Side-chain preferences of a minibinder against Immunity protein 51

The site on Immunity protein 51 from Agromyces posed a mixed chemical problem: aromatic and aliphatic side chains on its strands lay alongside acidic residues, many of them in loops. Burying nonpolar surface is generally rewarded, whereas taking water from a carboxylate is costly unless a polar partner replaces it. All structures and binding effects described here were computed, and none was measured.

Target sequence: MAVFDESANDSTSYPPCVLHDARGESGQVFLAFSETAYTTLGALGYPTDGHAMRSFVIAAREHAGLDGEPDNIVYEAEFDQCFLIIDDLAAADTTASVISRAFDDPSTLERIASAATEHSR

Starting binder, 65 residues: RPSGLAIKIERALESDLLSEETREKGRDAIELVENAETEGELQNRLFYALPILQEMRKEIARGAQ

In the starting model, helix 3 of the binder laid F47 and L50 against the target's strands, while helix 1 met the acidic stretch from target E76 to D80. Each mutant was made from the running best and compared with it.

(1) The binder was changed by L46K, and predicted binding was impaired. In helix 3, L46 had rested against target F83. Lysine kept that contact, formed a salt bridge to target D80 and hydrogen-bonded to target Q81. These additions did not account for the decline, although they may have failed to repay the cost of partly desolvating a charge. The starting design remained the running best.

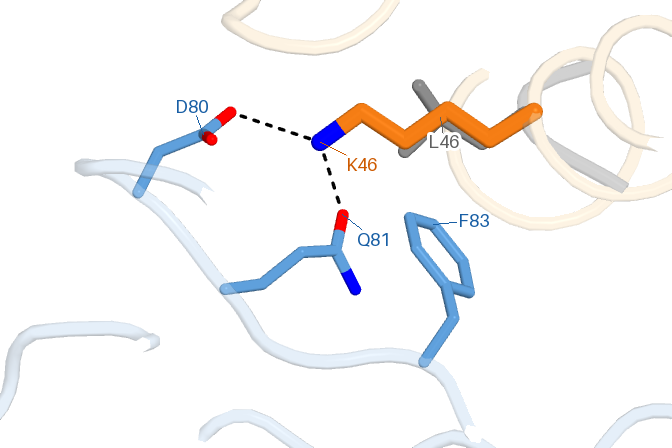
L46K beside target D80, Q81 and F83, with the old side chain in gray, the new one in orange and target residues in blue. Dashes in these pictures mark polar contacts in a single prediction; the text follows the consensus of the predictions, so the two can differ.

(2) R57M was predicted to outperform the running best and was carried forward. R57 in helix 3 had formed a salt bridge with target E76, whereas methionine found no lasting partner. Elsewhere, binder L5 settled against target F83 and binder L53 against target E76, while binder K8 lost its hydrogen bond to the backbone of target A77. Any benefit therefore seemed indirect, perhaps arising from the new packing.

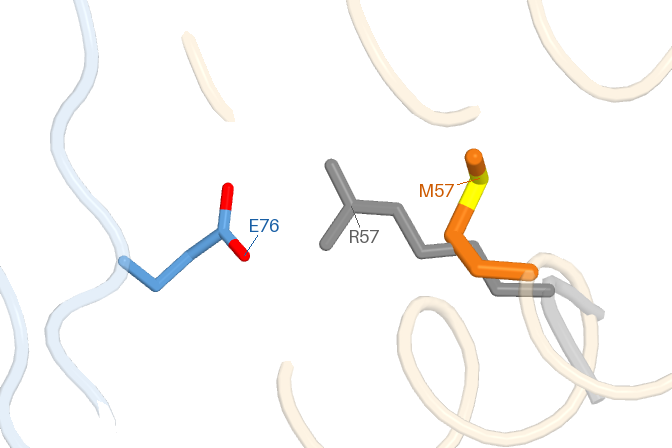
R57M shown with target E76.

(3) Against the running best, K8N came out worse in prediction and was dropped. K8 in helix 1 had paired with target E76, and the shorter, neutral asparagine hydrogen-bonded to target E78 instead. A long, positively charged side chain probably suited this acidic edge better.

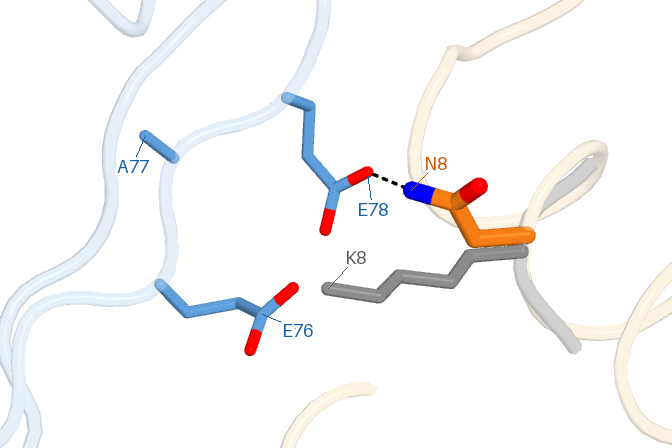
K8N with target E76, A77 and E78.

(4) Q43K was computed to be unfavorable for binding the target and was not kept. Q43 in helix 3 had only grazed target N9, V18, A32, Q81 and F83. Lysine donated hydrogen bonds to target Q81 and the backbone of target F33, and binder F47 gained packing against target F83 as binder L5 lost it. These partly nonpolar surroundings may have accommodated a charge poorly without a salt bridge.

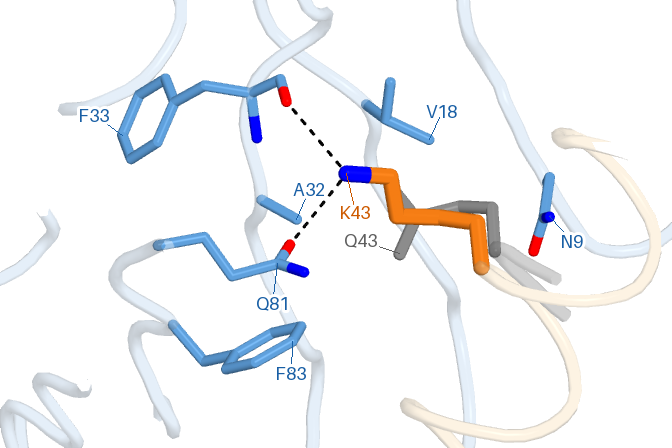
Q43K among target N9, V18, A32, F33, Q81 and F83.

(5) Mutant L50V behaved in the model as a compromised binder, so leucine stayed. From helix 3, L50 had reached target F30, E76, F83 and I85. Valine retained the hydrophobic partners but fell short of E76, and binder L5 lost contact with target F83. Being shorter and branched next to the backbone, valine probably filled this space less well, and it is also less favorable in a helix.

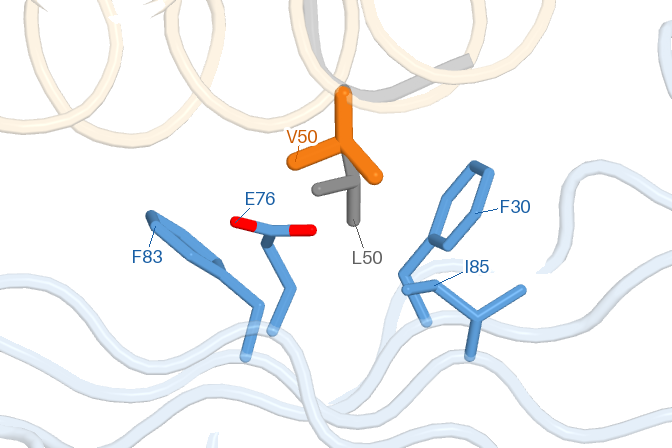
L50V against target F30, E76, F83 and I85.

(6) The P51Y mutant was predicted to be a better binder than the running best and replaced it. Proline in helix 3 had touched only target F30, while tyrosine extended across target F4, E25, S26 and F30. Binder L5 gained contact with target E78 and binder F47 with target F83, though binder L53 left target E76. The ring plausibly covered surface that proline could not reach, and removing a proline may also have steadied the helix.

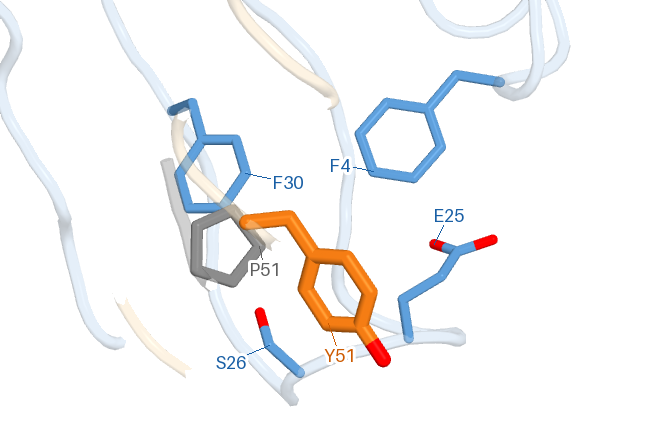
P51Y with target F4, E25, S26 and F30.

(7) Changing the binder by S3E/Q43W/N44R/Y51M greatly impaired predicted binding, and the set was discarded. In helix 3, W43 lay against target V18, A32 and F33, and R44 formed a salt bridge with target E6 but lacked asparagine's hydrogen bond to the backbone of target F4. M51 lost tyrosine's contacts with target F4 and S26, and binder F47 and Y48 also came away from F4. In the binder's opening loop, E3 made a backbone hydrogen bond to target D80 while bringing a negative charge close to it. Both repulsion and the uncovering of F4 were plausible causes, but neither was isolated.

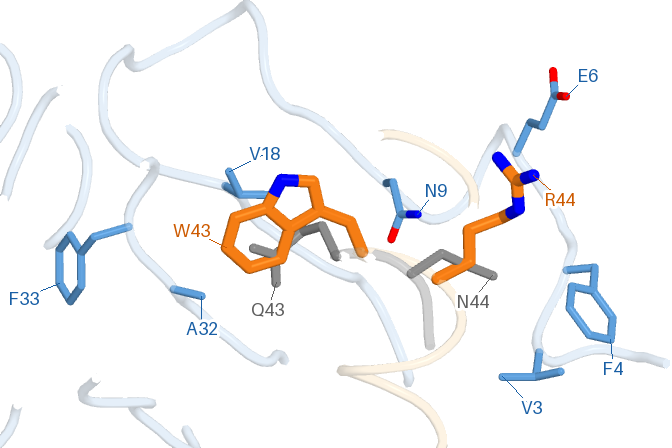
N44R and Q43W with target V3, F4, E6, N9, V18, A32 and F33.

(8) The set S3R/G4Q/L5K/L46H was predicted to underperform the running best by a wide margin and was rejected. Previously, binder S3 had lain lightly against target F79 and D80, G4 had made a backbone hydrogen bond to target D80, and both L5 and L46 had covered target F83. The mutant could not be placed reliably on the target, so its contacts were unknown. Crowding at the glycine site or loss of the leucines could have contributed.

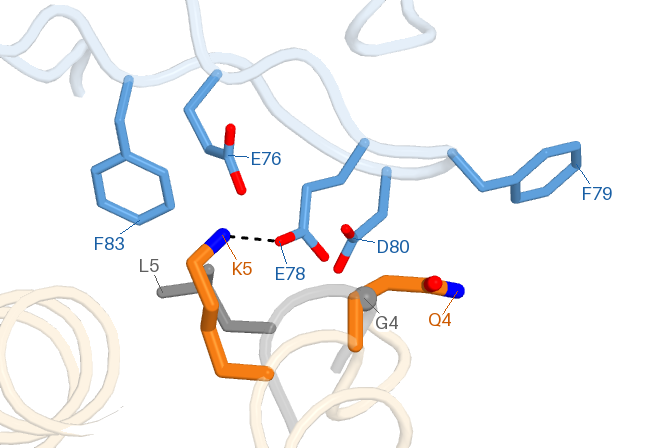
L5K and G4Q with target E76, E78, F79, D80 and F83.

(9) Relative to the running best, N44F gave worse computed binding and was set aside. N44 in helix 3 had touched target F4 and E6 and hydrogen-bonded to the F4 backbone. Phenylalanine spread over target M1, F4, D5 and E6, and binder Q43 moved against target V18. The wider contact apparently did not compensate for losing the hydrogen bond.

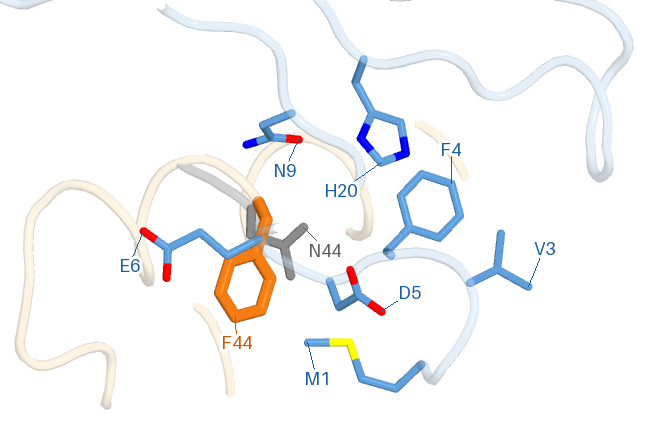
N44F with target residues including M1, F4, D5, E6 and N9.

(10) P2M had essentially no predicted effect on binding, and the running best stood. Proline and methionine alike only brushed target F79 from the binder's opening loop, consistent with a position that contributed little to the interface.

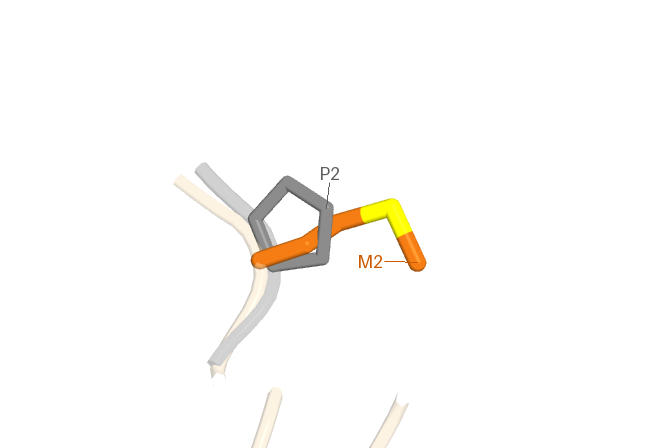
P2M, with no target residue near enough to be drawn.

(11) Mutant S3V/L5K/Y48L/L50I was modelled as a severely compromised binder and was not adopted. Binder V3 remained peripheral, and L48 kept tyrosine's contacts with target V3 and F4. K5 in helix 1 formed salt bridges with target E76 and E78 while still touching target F83. In helix 3, however, I50 no longer reached target E76, F47 lost target F83 and Q54 lost target I85. Looser packing along this helix may have outweighed the new charge pairs, although no single mutation could be blamed.

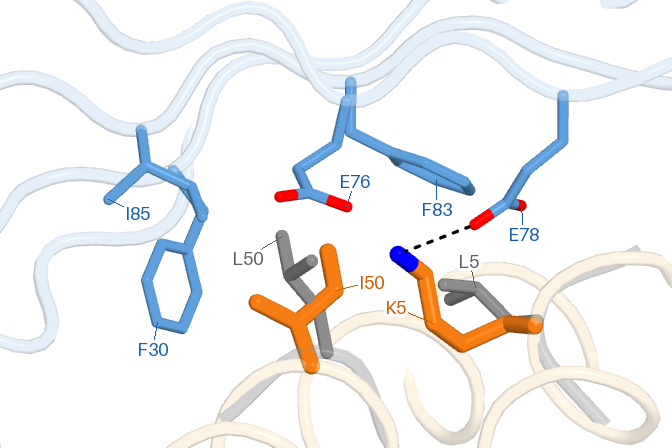
L50I and L5K with target F30, E76, E78, F83 and I85.

(12) The P2M/K25A/Q43M/R45N mutant was a better predicted binder than the running best, and all four mutations were carried forward. M43 in helix 3 packed against target V18 and A32, which glutamine had only skimmed, and A25 in helix 2 gained contact with target M1. Binder M2 stayed marginal, and neither R45 nor N45 held a steady contact. New hydrogen bonds joined binder E39 to the backbone of target E35 and binder N44 to target N9. A flexible, nonpolar methionine on a hydrophobic patch offered a reasonable explanation, but the gain belonged to the set as a whole.

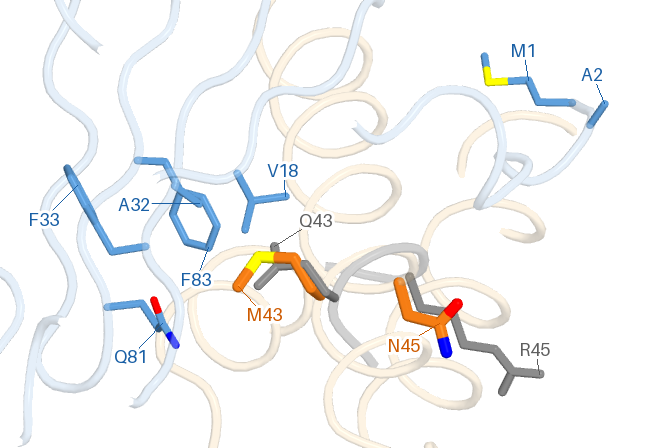
Q43M and R45N with target M1, A2, V18, A32, F33, Q81 and F83.

(13) The binder was changed by G4Q/T22I/E41Q/F47M, and a large predicted impairment followed. F47 in helix 3 had nestled among target F4, N9, V18, H20, F30, A32 and F83, and methionine gave up N9, V18 and A32. In helix 1, the backbone hydrogen bond at position 4 moved from target D80 to E78, while binder L5, I7 and K8 lost packing against target F83, F79 and E78, respectively. Binder Q41 lost a backbone hydrogen bond to target E6, and I22 gained packing against target M1. An underfilled pocket and a shifted helix 1 may both have mattered. The set was dropped.

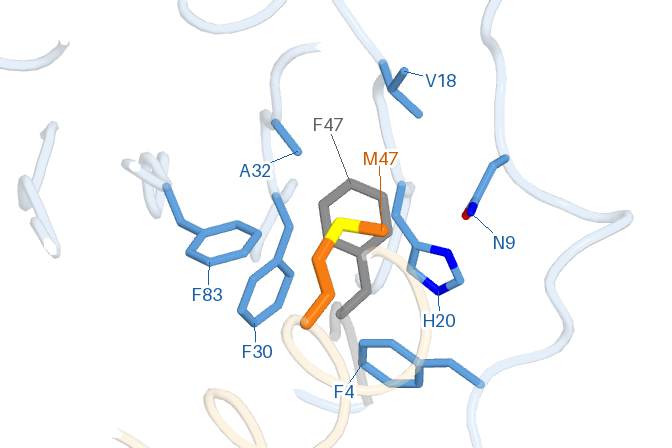
F47M among target F4, N9, V18, H20, F30, A32 and F83.

(14) D28N roughly matched the running best in predicted binding and was not retained. D28 in helix 2 had no persistent partner, and asparagine scarcely reached target V3. Binder N44 exchanged its hydrogen bond to target N9 for one to the backbone of target E6. Removing a negative charge this far to the side appeared to matter little.

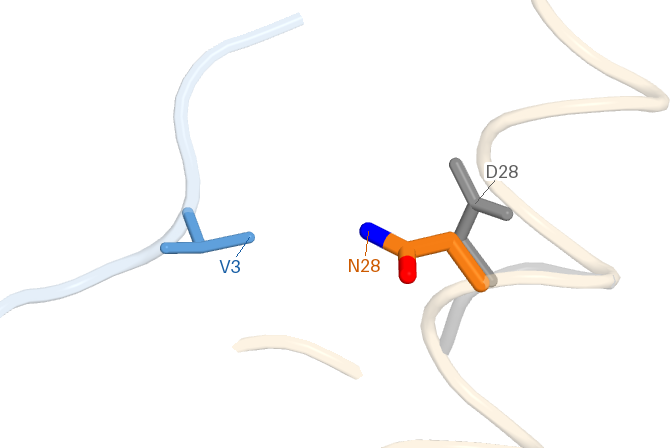
D28N shown with target V3.

(15) Compared with the running best, L5I was computed to be about equivalent, and leucine was kept. Both isomers packed against target E78 and F83 from helix 1, suggesting that this position tolerated a change in branching.

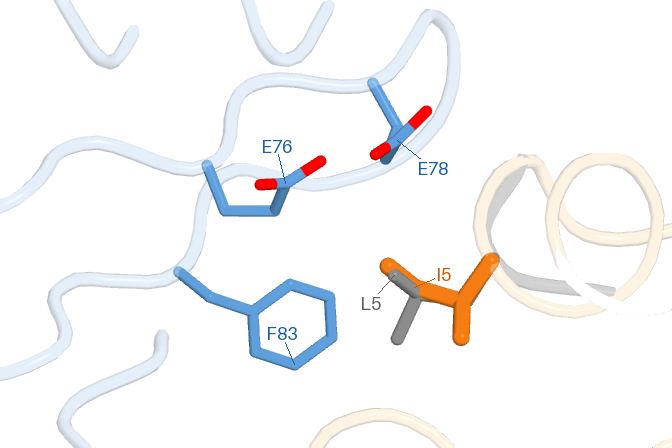
L5I with target E76, E78 and F83.

(16) S3E/G4S/L42A/Y51M was strongly unfavorable for predicted binding and was discarded. M51 in helix 3 kept target F4, E25 and F30 but lost S26. Binder S4 lacked glycine's backbone hydrogen bond to target D80, I7 left target F79, and L5 gained a backbone hydrogen bond to target E78. Binder E3 only skirted target E78 and F79. Position 42 made no steady target contact with either side chain, so any effect there may have come through the binder's own fold. These contributions could not be separated.

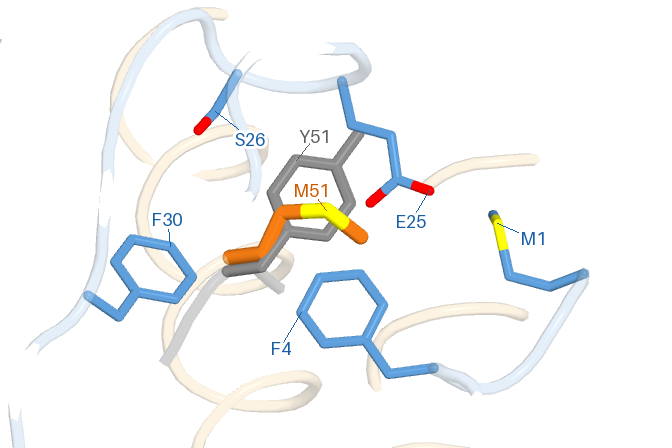
Y51M with target M1, F4, E25, S26 and F30.

(17) Mutant F47A behaved in prediction as a greatly compromised binder and was rejected. The phenylalanine in helix 3 had spanned the target's strand residues V18, H20, F30, A32 and F83 and its loop residues F4 and N9. With only a methyl group left, no dependable bound arrangement emerged. Because this mutation stood alone, it supported the inference that the ring anchored the interface.

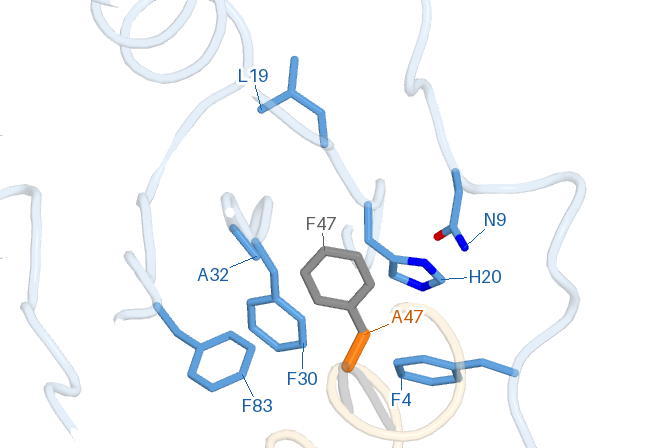
F47A laid onto the earlier design's pose, with target F4, N9, L19, H20, F30, A32 and F83.

(18) The L46K mutant, made this time in the current background, was predicted to be about as good a binder as the running best and was not adopted. Lysine again kept leucine's contact with target F83 and formed a salt bridge to target D80. Binder E39 and F47 gained packing against target E35 and L31, respectively, while binder A25 lost target M1. The penalty seen in mutant 1 thus seemed to depend on context, but in neither background did the salt bridge bring a net gain.

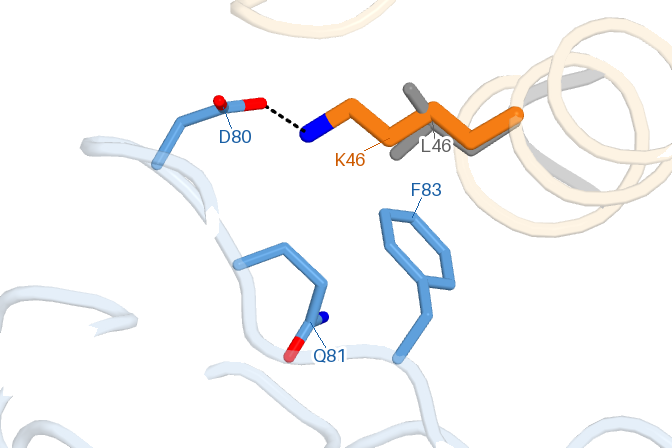
L46K with target D80, Q81 and F83.

(19) The binder was changed by the reversion M57R, with no net effect on predicted binding, and methionine stayed. Where M57 had no stable partner, arginine restored the salt bridge to target E76, and binder K8 regained its hydrogen bond to the backbone of target A77. Binder A25 lost contact with target M1, and binder E39 lost its bond to the backbone of target E35. Methionine's advantage in mutant 2 was no longer evident, for reasons the contacts did not settle.

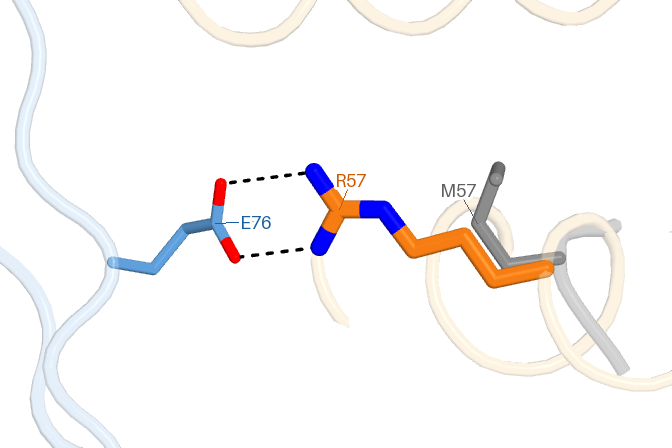
M57R shown with target E76.

The best design overall was mutant 12, which carried P2M/K25A/Q43M/R45N/P51Y/R57M relative to the start. It was predicted to bind far better than the starting design, and its interface was modelled with confidence.

Final sequence: RMSGLAIKIERALESDLLSEETREAGRDAIELVENAETEGELMNNLFYALYILQEMMKEIARGAQ

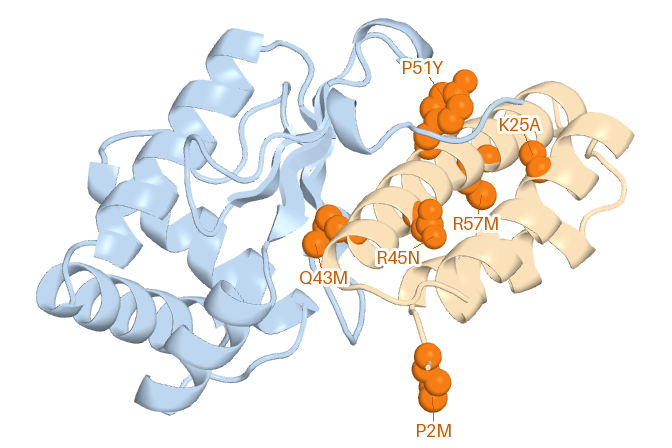
The whole final complex, with the target in pale blue, the binder in pale orange and the side chains that differ from the start as orange spheres.

The predictions favored a binder whose helix 3 presented large hydrophobic side chains to the target. Binder F47 filled the pocket around target V18, H20, F30 and F83, leucine at 50 covered target F30, F83 and I85 while reaching E76, and tyrosine at 51 extended the interface to target F4, E25 and S26. Methionine at 43, against target V18 and A32, belonged to a favored set but was never tested alone. At the margins, the predictions favored specific polar contacts: binder N44 bonded to the backbone of target F4, and binder K8 paired with target E76 and E78. Helix 1 also used leucine or isoleucine at 5 and a backbone hydrogen bond from G4 to target D80. Every set that replaced this glycine fared far worse, although other mutations always accompanied it.

The predictions disfavored shrinking binder positions 47 or 50, placing lysine at 43, and substituting phenylalanine at 44 or asparagine at 8. Despite the site's acidity, salt bridges from binder positions 46 and 57 brought no predicted gain. Close nonpolar packing, with the polar contacts of G4, K8 and N44 left intact, was favored over added positive charge.